# A nanobody against an HPr domain-containing protein

The starting design was a 117-residue nanobody (VHH) that sat against a largely helical face of an HPr domain-containing protein, using its three CDR loops and part of its framework.

Target sequence: MKTVQISLNSIDKVKSFVNAISQFEFDFDLISGRYVIDAKSIMGIFSLDLSKPIDLAIHAESEVDEIMEALKPYLV

Starting design: EVQLVESGGGLVQPGRSLTLSCAASGFTVRLAAMGWYRQAPGKQRELVAAIKGDEIMTADSVKGRFTISRDNAKNSIYLQMNSLRPEDTALYYCAALPREDLSRQYWGQGTQVTVSS

The two are predicted to dock like this:
Amino acid sequence: MKTVQISLNSIDKVKSFVNAISQFEFDFDLISGRYVIDAKSIMGIFSLDLSKPIDLAIHAESEVDEIMEALKPYLV
Amino acid sequence: EVQLVESGGGLVQPGRSLTLSCAASGFTVRLAAMGWYRQAPGKQRELVAAIKGDEIMTADSVKGRFTISRDNAKNSIYLQMNSLRPEDTALYYCAALPREDLSRQYWGQGTQVTVSS
Repeated sequence: MKTVQISLNSIDKVKSFVNAISQFEFDFDLISGRYVIDAKSIMGIFSLDLSKPIDLAIHAESEVDEIMEALKPYLV
Repeated sequence: EVQLVESGGGLVQPGRSLTLSCAASGFTVRLAAMGWYRQAPGKQRELVAAIKGDEIMTADSVKGRFTISRDNAKNSIYLQMNSLRPEDTALYYCAALPREDLSRQYWGQGTQVTVSS
């Protein structure tokens, strides 16, 4: 499991982020306070406070370089 | 008990309009993240539009044609669907993330929209 911090502070970023990670079969979780949200759920992301960076937990055992490249636009 | 009840689906011709309604009970829609999803046969469920406070998100595939709205007095949300196309044919679901528990998303039973000549 790898954790990075991302910024999803616009609707366009939310849409593109979900599209980017949905290419991968692994699980991704967003962690905001006490909540753990499926990062592939646009509604779940929309329900969070997006004005601040959010922790992303990446549950991948392969394709890590590809995942990190896809995440570049959102990394803090 | 959280309940979401969709209505307003039906069979319509291409180019026509429909309005879907979702009546919520067990929580207040004003502070919740609320949305409409759809699932076409053989496809994954996809978000169509969402509303939280004054913020609205609309899927690119329906932007300019579909509009989500909320009526706090009726504790309901709506989806105005204009210029309907055959590819909009799907089972449409109301979804909610109440403010009290953002970890649990609630779903309605769905209302069928069929766009066909």

Numbering is sequential along each chain and follows no antibody scheme. The structures and outcomes described here are unverified predictions from a structural model.

The binder's Tyr37, Ala95, Leu97 and Gln105 surrounded target Met43, while CDR2 covered target Phe46. Binder Ala33 rested on target Ser47, and binder Asp60 formed a salt bridge with target Lys15. Each step edited the baseline, meaning the best binder so far, and was compared with it.

## CDR1 and the edge of CDR3

Step 1 changed Gly35, which grazed target Met43, to Asp. With this edit, the binder's predicted hold loosened greatly, and the baseline stood. No reliable pose emerged, perhaps because a carboxylate is costly to bury beside methionine, where glycine had needed almost no room.

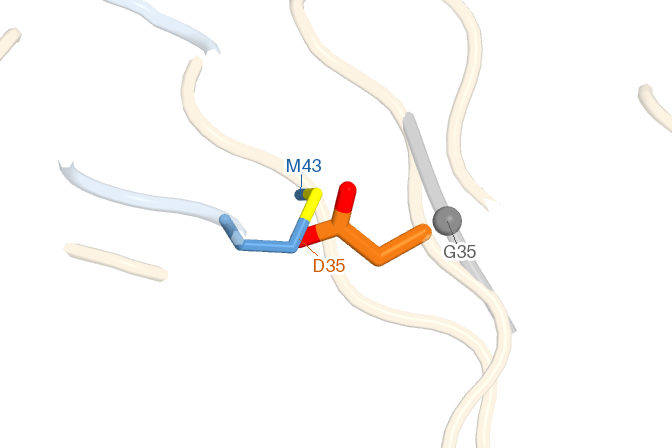
Gly35 to Asp, overlaid on the earlier pose near target Met43, with the old side chain gray, the new orange and the target blue. Dashes in these pictures mark polar contacts in a single prediction; the description keeps to bonds found in a majority of the models.

Step 2 changed Glu100, at the fringe of target Tyr35, to Phe. Affinity was expected to stay about level, and the edit was not kept. The ring found no lasting partner, so its hydrophobic surface apparently went unused.

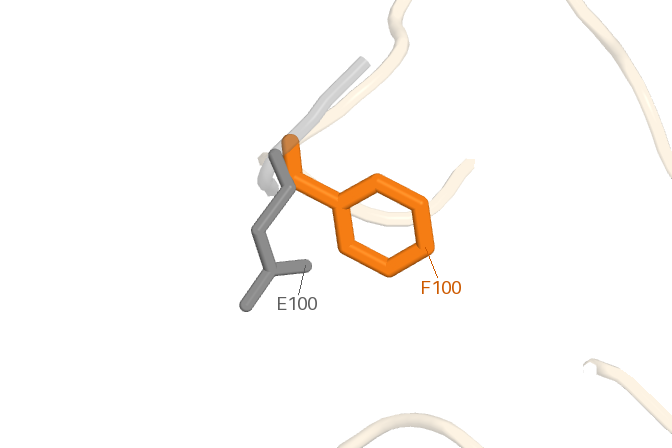
Glu100 to Phe, with no target residue near enough to draw.

Step 3 changed Ala33, which lay against target Ser47, to Met. Weaker binding was computed, and alanine stayed. The variant could not be placed with confidence; the long side chain may have exceeded the space available.

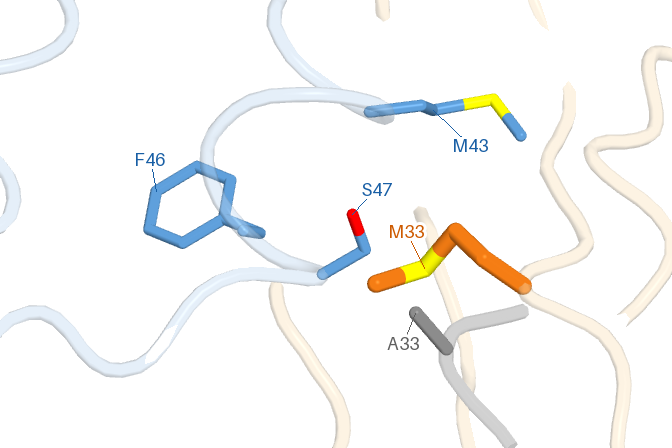
Ala33 to Met, with target Met43, Phe46 and Ser47.

Step 4 changed Arg99, which brushed target Tyr35, to Lys. The predicted verdict was essentially no change, and arginine remained. Lysine made no stable contact, and binder Lys63 no longer lay near the like charge of target Lys15, without evident benefit.

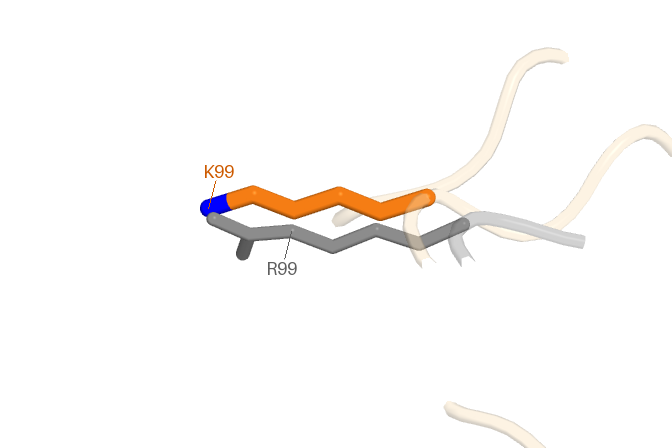
Arg99 to Lys, with no target residue within drawing distance.

## CDR2 and the surface around target Phe46

Step 5 changed Glu55, which leaned on target Phe46, to Met. Compared with the baseline, this was predicted to enhance affinity, and it was carried forward. Methionine touched both Phe46 and Leu50 of the target, although binder Lys52 lost its packing against target Ser47 and its hydrogen bond to the backbone of target Leu48. A flexible nonpolar chain probably suited this oily patch better than a charge.

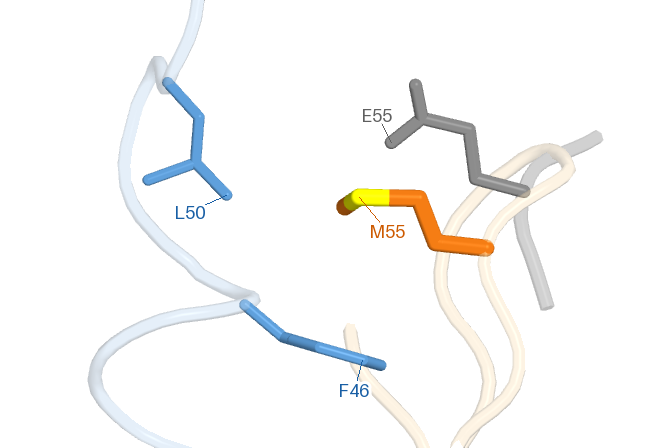
Glu55 to Met, with target Phe46 and Leu50.

Step 6 combined Met34 to Leu, Met57 to Val and Ala95 to Val. Met57 had covered target Ile11, Lys15, Ile42 and Phe46, while the other two skimmed target Met43. With these edits, the modelled hold loosened, and none was kept. Val95 settled against target Met43, but Val57 lost target Ile42, and binder Gln105 lost its packing on Met43. Shorter reach at position 57 was one possible cause.

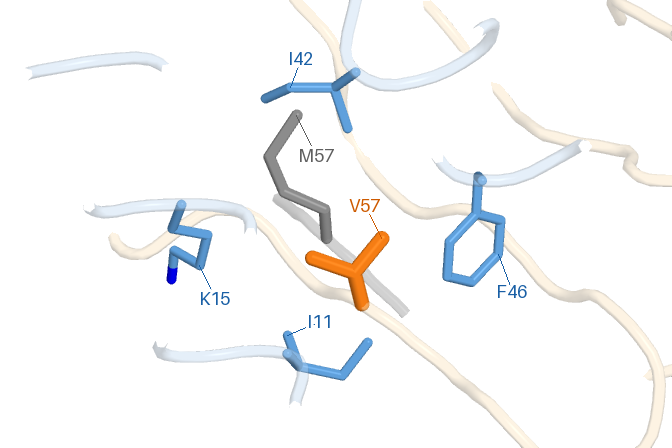
Met57 to Val, with target Ile11, Lys15, Ile42 and Phe46.

Step 7 changed Met57 alone, on that same patch, to Tyr. Affinity was expected to increase, and this variant became the baseline. Tyrosine kept the same partners, and binder Leu47 gained contact with target Met43. The broad ring may have covered the nonpolar surface more fully.

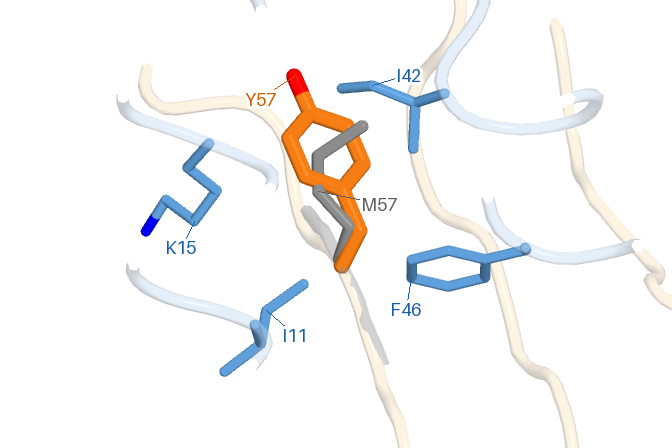
Met57 to Tyr, with target Ile11, Lys15, Ile42 and Phe46.

Step 8 combined Met34 to Leu, Ile56 to Val and Tyr57 to Val. Tyr57 had occupied the patch, with Ile56 grazing target Ile11 and Phe46, and Met34 grazing target Met43. Much weaker binding was computed, so the baseline stood. The edited residues kept their partners, though binder Leu47 lost target Met43. The contacts hardly explained so large a drop, but valine may have filled the patch less well.

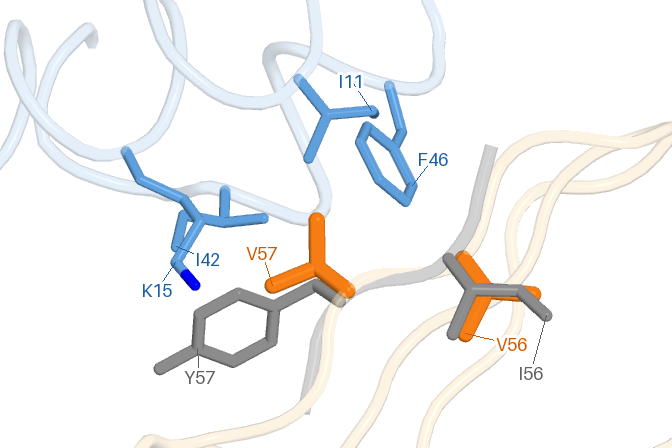
Tyr57 to Val and Ile56 to Val, with target Ile11, Lys15, Ile42 and Phe46.

Step 9 combined Ala33 to Thr, Tyr57 to Leu and Leu97 to Ile. Ala33 had touched target Phe46 and Ser47, Tyr57 its usual patch, and Leu97 target Met43 and Ser47. The predicted verdict was improvement, and all three entered the baseline. Thr33 added target Met43, while Leu57 and Ile97 retained their predecessors' partners. Binder Lys52 regained its lost contacts, and the backbone of binder Thr58 hydrogen-bonded to target Lys15. A closer overall fit seemed likely, though no single edit could be credited.

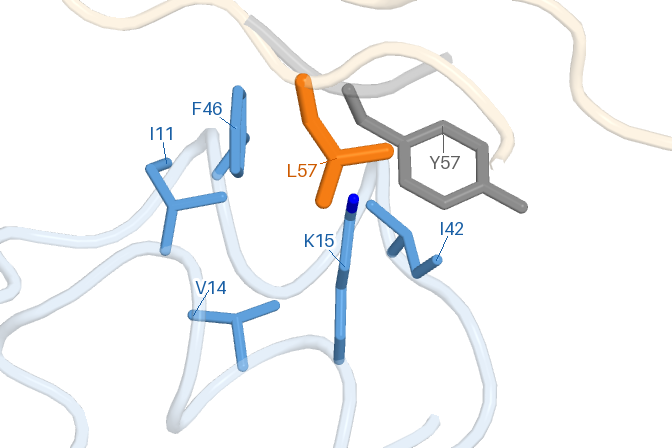
Tyr57 to Leu, with target Ile11, Val14, Lys15, Ile42 and Phe46.

## CDR3 along target Met43, Ser47 and Tyr35

Step 10 combined Ile56 to Ala, Ile97 to Trp and Ser103 to Val. Ile97 had rested on target Met43 and Ser47; Ile56 had only brushed target Ile11 and Phe46, and Ser103 target Tyr35. Relative to the baseline, the set was predicted to reduce affinity sharply and was dropped. No dependable pose was found, possibly because tryptophan was too bulky for so central a position.

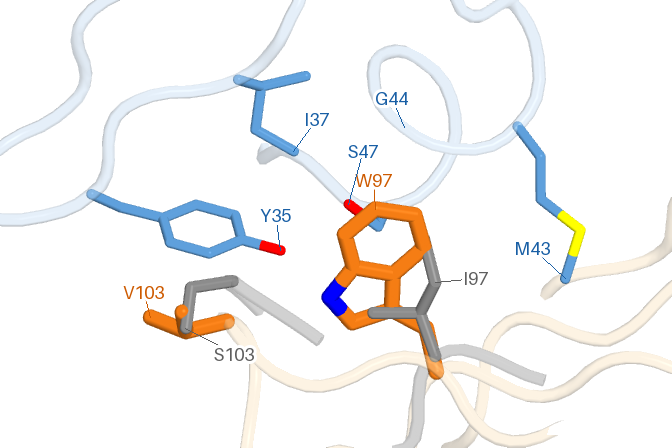
Ile97 to Trp and Ser103 to Val, with target Tyr35, Met43 and Ser47.

Step 11 changed Thr33, Leu57 and Leu102 each to Val. On the target, Thr33 had touched Met43, Phe46 and Ser47; Leu57 had covered the Ile11 patch; and Leu102 had met Tyr35 and Ser47. With these edits, the predicted hold slackened, and the baseline stayed. Val33 and Val102 kept their partners, but Val57 lost target Ile11, and binder Lys52 lost its hydrogen bonds to the backbone of target Ser47 and Leu48. Either loss could have contributed.

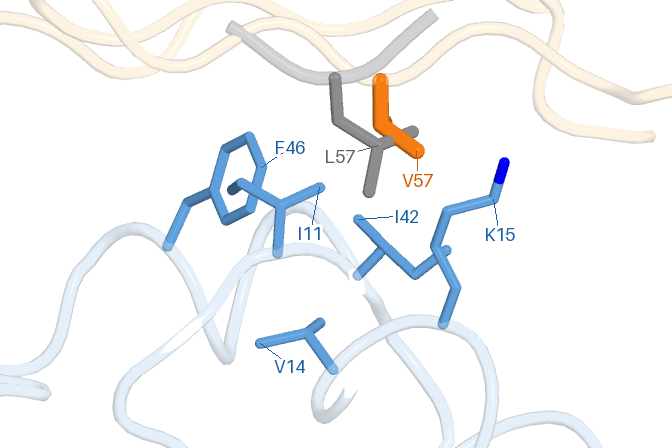
Leu57 to Val, with target Ile11, Val14, Lys15, Ile42 and Phe46.

Step 12 combined Ile51 to Thr, Ala96 to Val and Ile97 to Tyr. The first two had skimmed target Phe46 and Met43 respectively, while Ile97 pressed on target Met43 and Ser47. Affinity was expected to fall steeply, and the edits were discarded. Tyr97 additionally reached target Gly44, but binder Met55 lost target Ile11 and Leu50, and binder Gln105 lost target Met43. The ring may have wedged the surfaces apart.

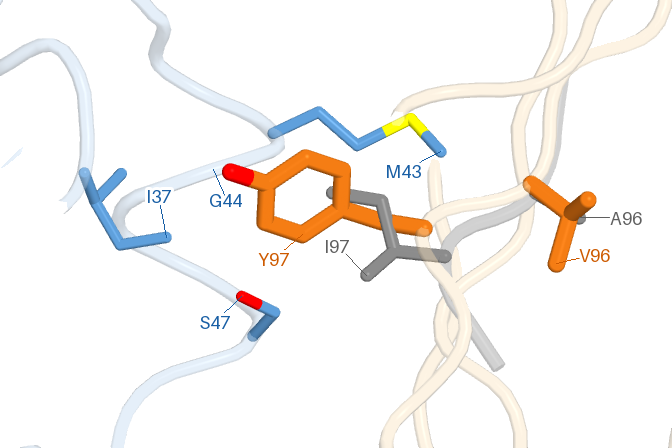
Ile97 to Tyr and Ala96 to Val, with target Met43, Gly44 and Ser47.

Step 13 changed Ser103, in marginal contact with target Tyr35, to Leu. Weaker binding was computed, and serine was retained. Leucine lay against that tyrosine, but binder Leu102 lost target Ser47, suggesting that the new contact disturbed the seating of the loop.

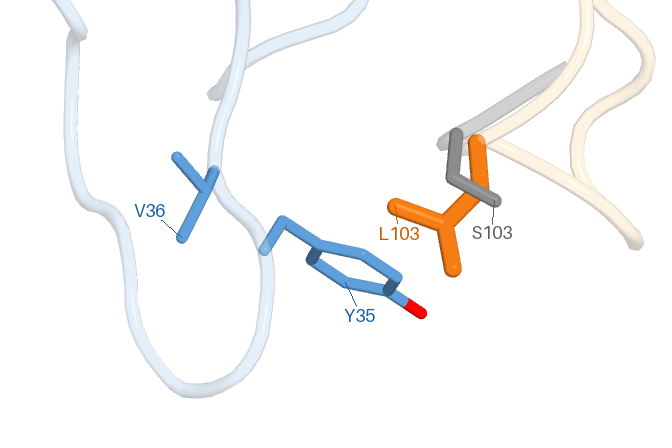
Ser103 to Leu, with target Tyr35 and Val36.

Step 14 combined Leu102 to Tyr, Ser103 to Trp and Gln105 to Leu. Leu102 had rested on target Tyr35 and Ser47, Ser103 had grazed that tyrosine, and Gln105 had met target Met43. The predicted verdict was severe impairment, and nothing was kept. Trp103 spread over target Tyr35, Ile37, Ser47 and Leu48, while Tyr102 had no lasting contact and Leu105 scarcely reached target Met43. Tryptophan may have displaced its neighbour.

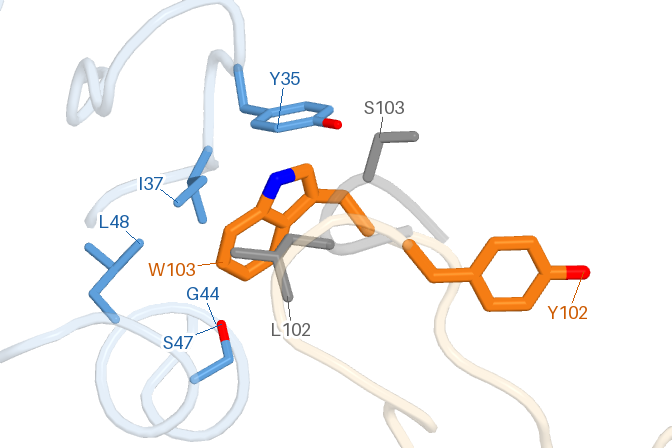
Ser103 to Trp and Leu102 to Tyr, with target Tyr35, Ile37, Ser47 and Leu48.

Step 15 changed Gln105, which flanked target Met43, to Lys. Against the baseline, this was predicted to reduce affinity, so glutamine stayed. Lysine only brushed target Ser41 and Met43. Binder Ala95 gained contact with that methionine, but binder Lys52 and Met55 lost contacts. A neutral amide probably lay more comfortably there than a charge.

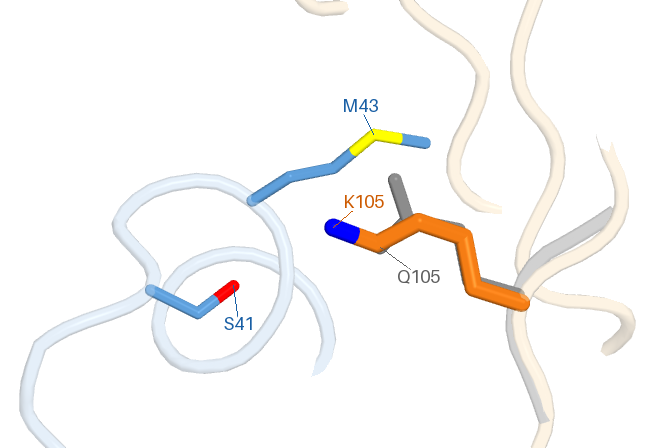
Gln105 to Lys, with target Ser41 and Met43.

## The centre and rim of the interface

Step 16 combined Met34 to Ile, Ala50 to Phe and Leu102 to Phe. Met34 had grazed target Met43, Ala50 had abutted target Phe46, and Leu102 had touched target Tyr35 and Ser47. With these edits, the modelled hold loosened greatly, and they were set aside. Phe50 reached target Ile42 and Met43 as well, but Phe102 lost target Ser47, and binder Thr33 lost target Phe46 and Ser47. Crowding at the centre was a plausible cause.

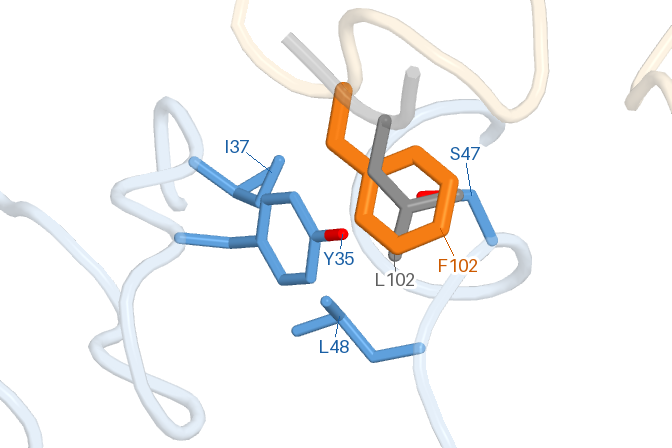
Leu102 to Phe, with target Tyr35, Ile37, Ser47 and Leu48.

Step 17 combined Asp54 to Glu, Ile56 to Leu and Pro98 to Leu. Ile56 had skimmed target Ile11 and Phe46, and the others had no stable contact. Affinity was expected to stay roughly where it was, and the baseline was retained. The new side chains remained peripheral, which probably limited their effect. Binder Glu100 gained a backbone hydrogen bond to target Tyr35, while binder Met55 lost target Ile11 and Leu50.

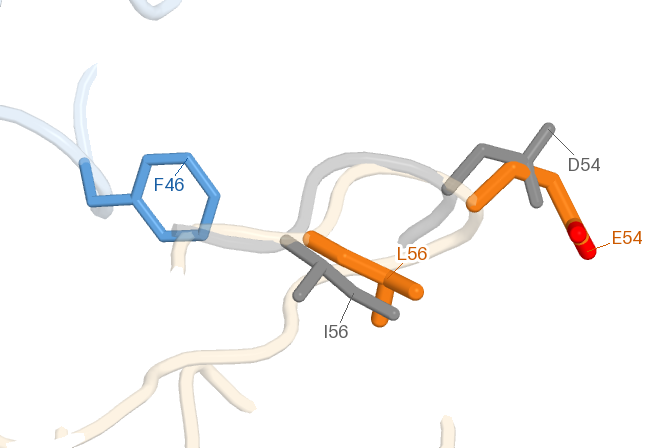
Ile56 to Leu and Asp54 to Glu, with target Phe46.

## The whole interface

The best design was that of step 9, carrying Thr33, Met55, Leu57 and Ile97. It was predicted to bind far better than the start, and its interface was modelled with confidence.

Final design: EVQLVESGGGLVQPGRSLTLSCAASGFTVRLATMGWYRQAPGKQRELVAAIKGDMILTADSVKGRFTISRDNAKNSIYLQMNSLRPEDTALYYCAAIPREDLSRQYWGQGTQVTVSS

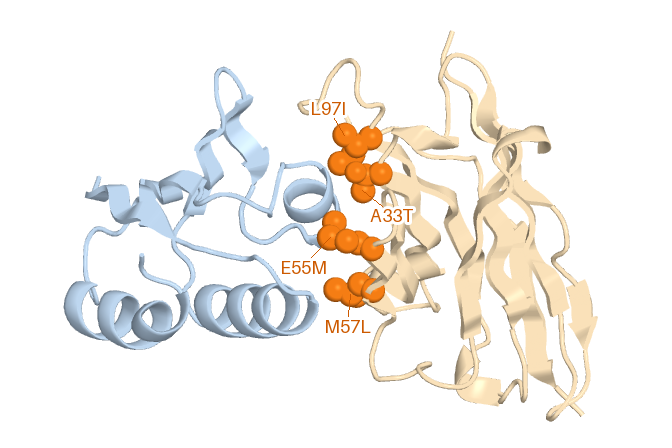
The final complex, with the target pale blue, the binder pale orange and side chains that differ from the start as orange spheres.

The predictions favored closely fitted, mostly nonpolar cover over target Met43, Phe46 and their neighbours. On the binder, position 55 preferred methionine to glutamate. Position 57 did well with tyrosine or, alongside other edits, leucine; every variant with valine there fared worse, though valine was never tried alone. The favored core had small residues at 33, 35 and 50, branched aliphatic chains at 97 and 102, and neutral glutamine at 105. Around it, binder Lys52 hydrogen-bonded to the target backbone, and binder Thr58 and Asp60 engaged target Lys15.

The predictions disfavored new charges beside target Met43, methionine at binder position 33, enlargement of binder Ser103, and combinations placing aromatic rings at 50, 97 or 102. Added bulk often gained local contacts while others were lost, so the favored side chains were those that filled the available space and left their neighbours seated.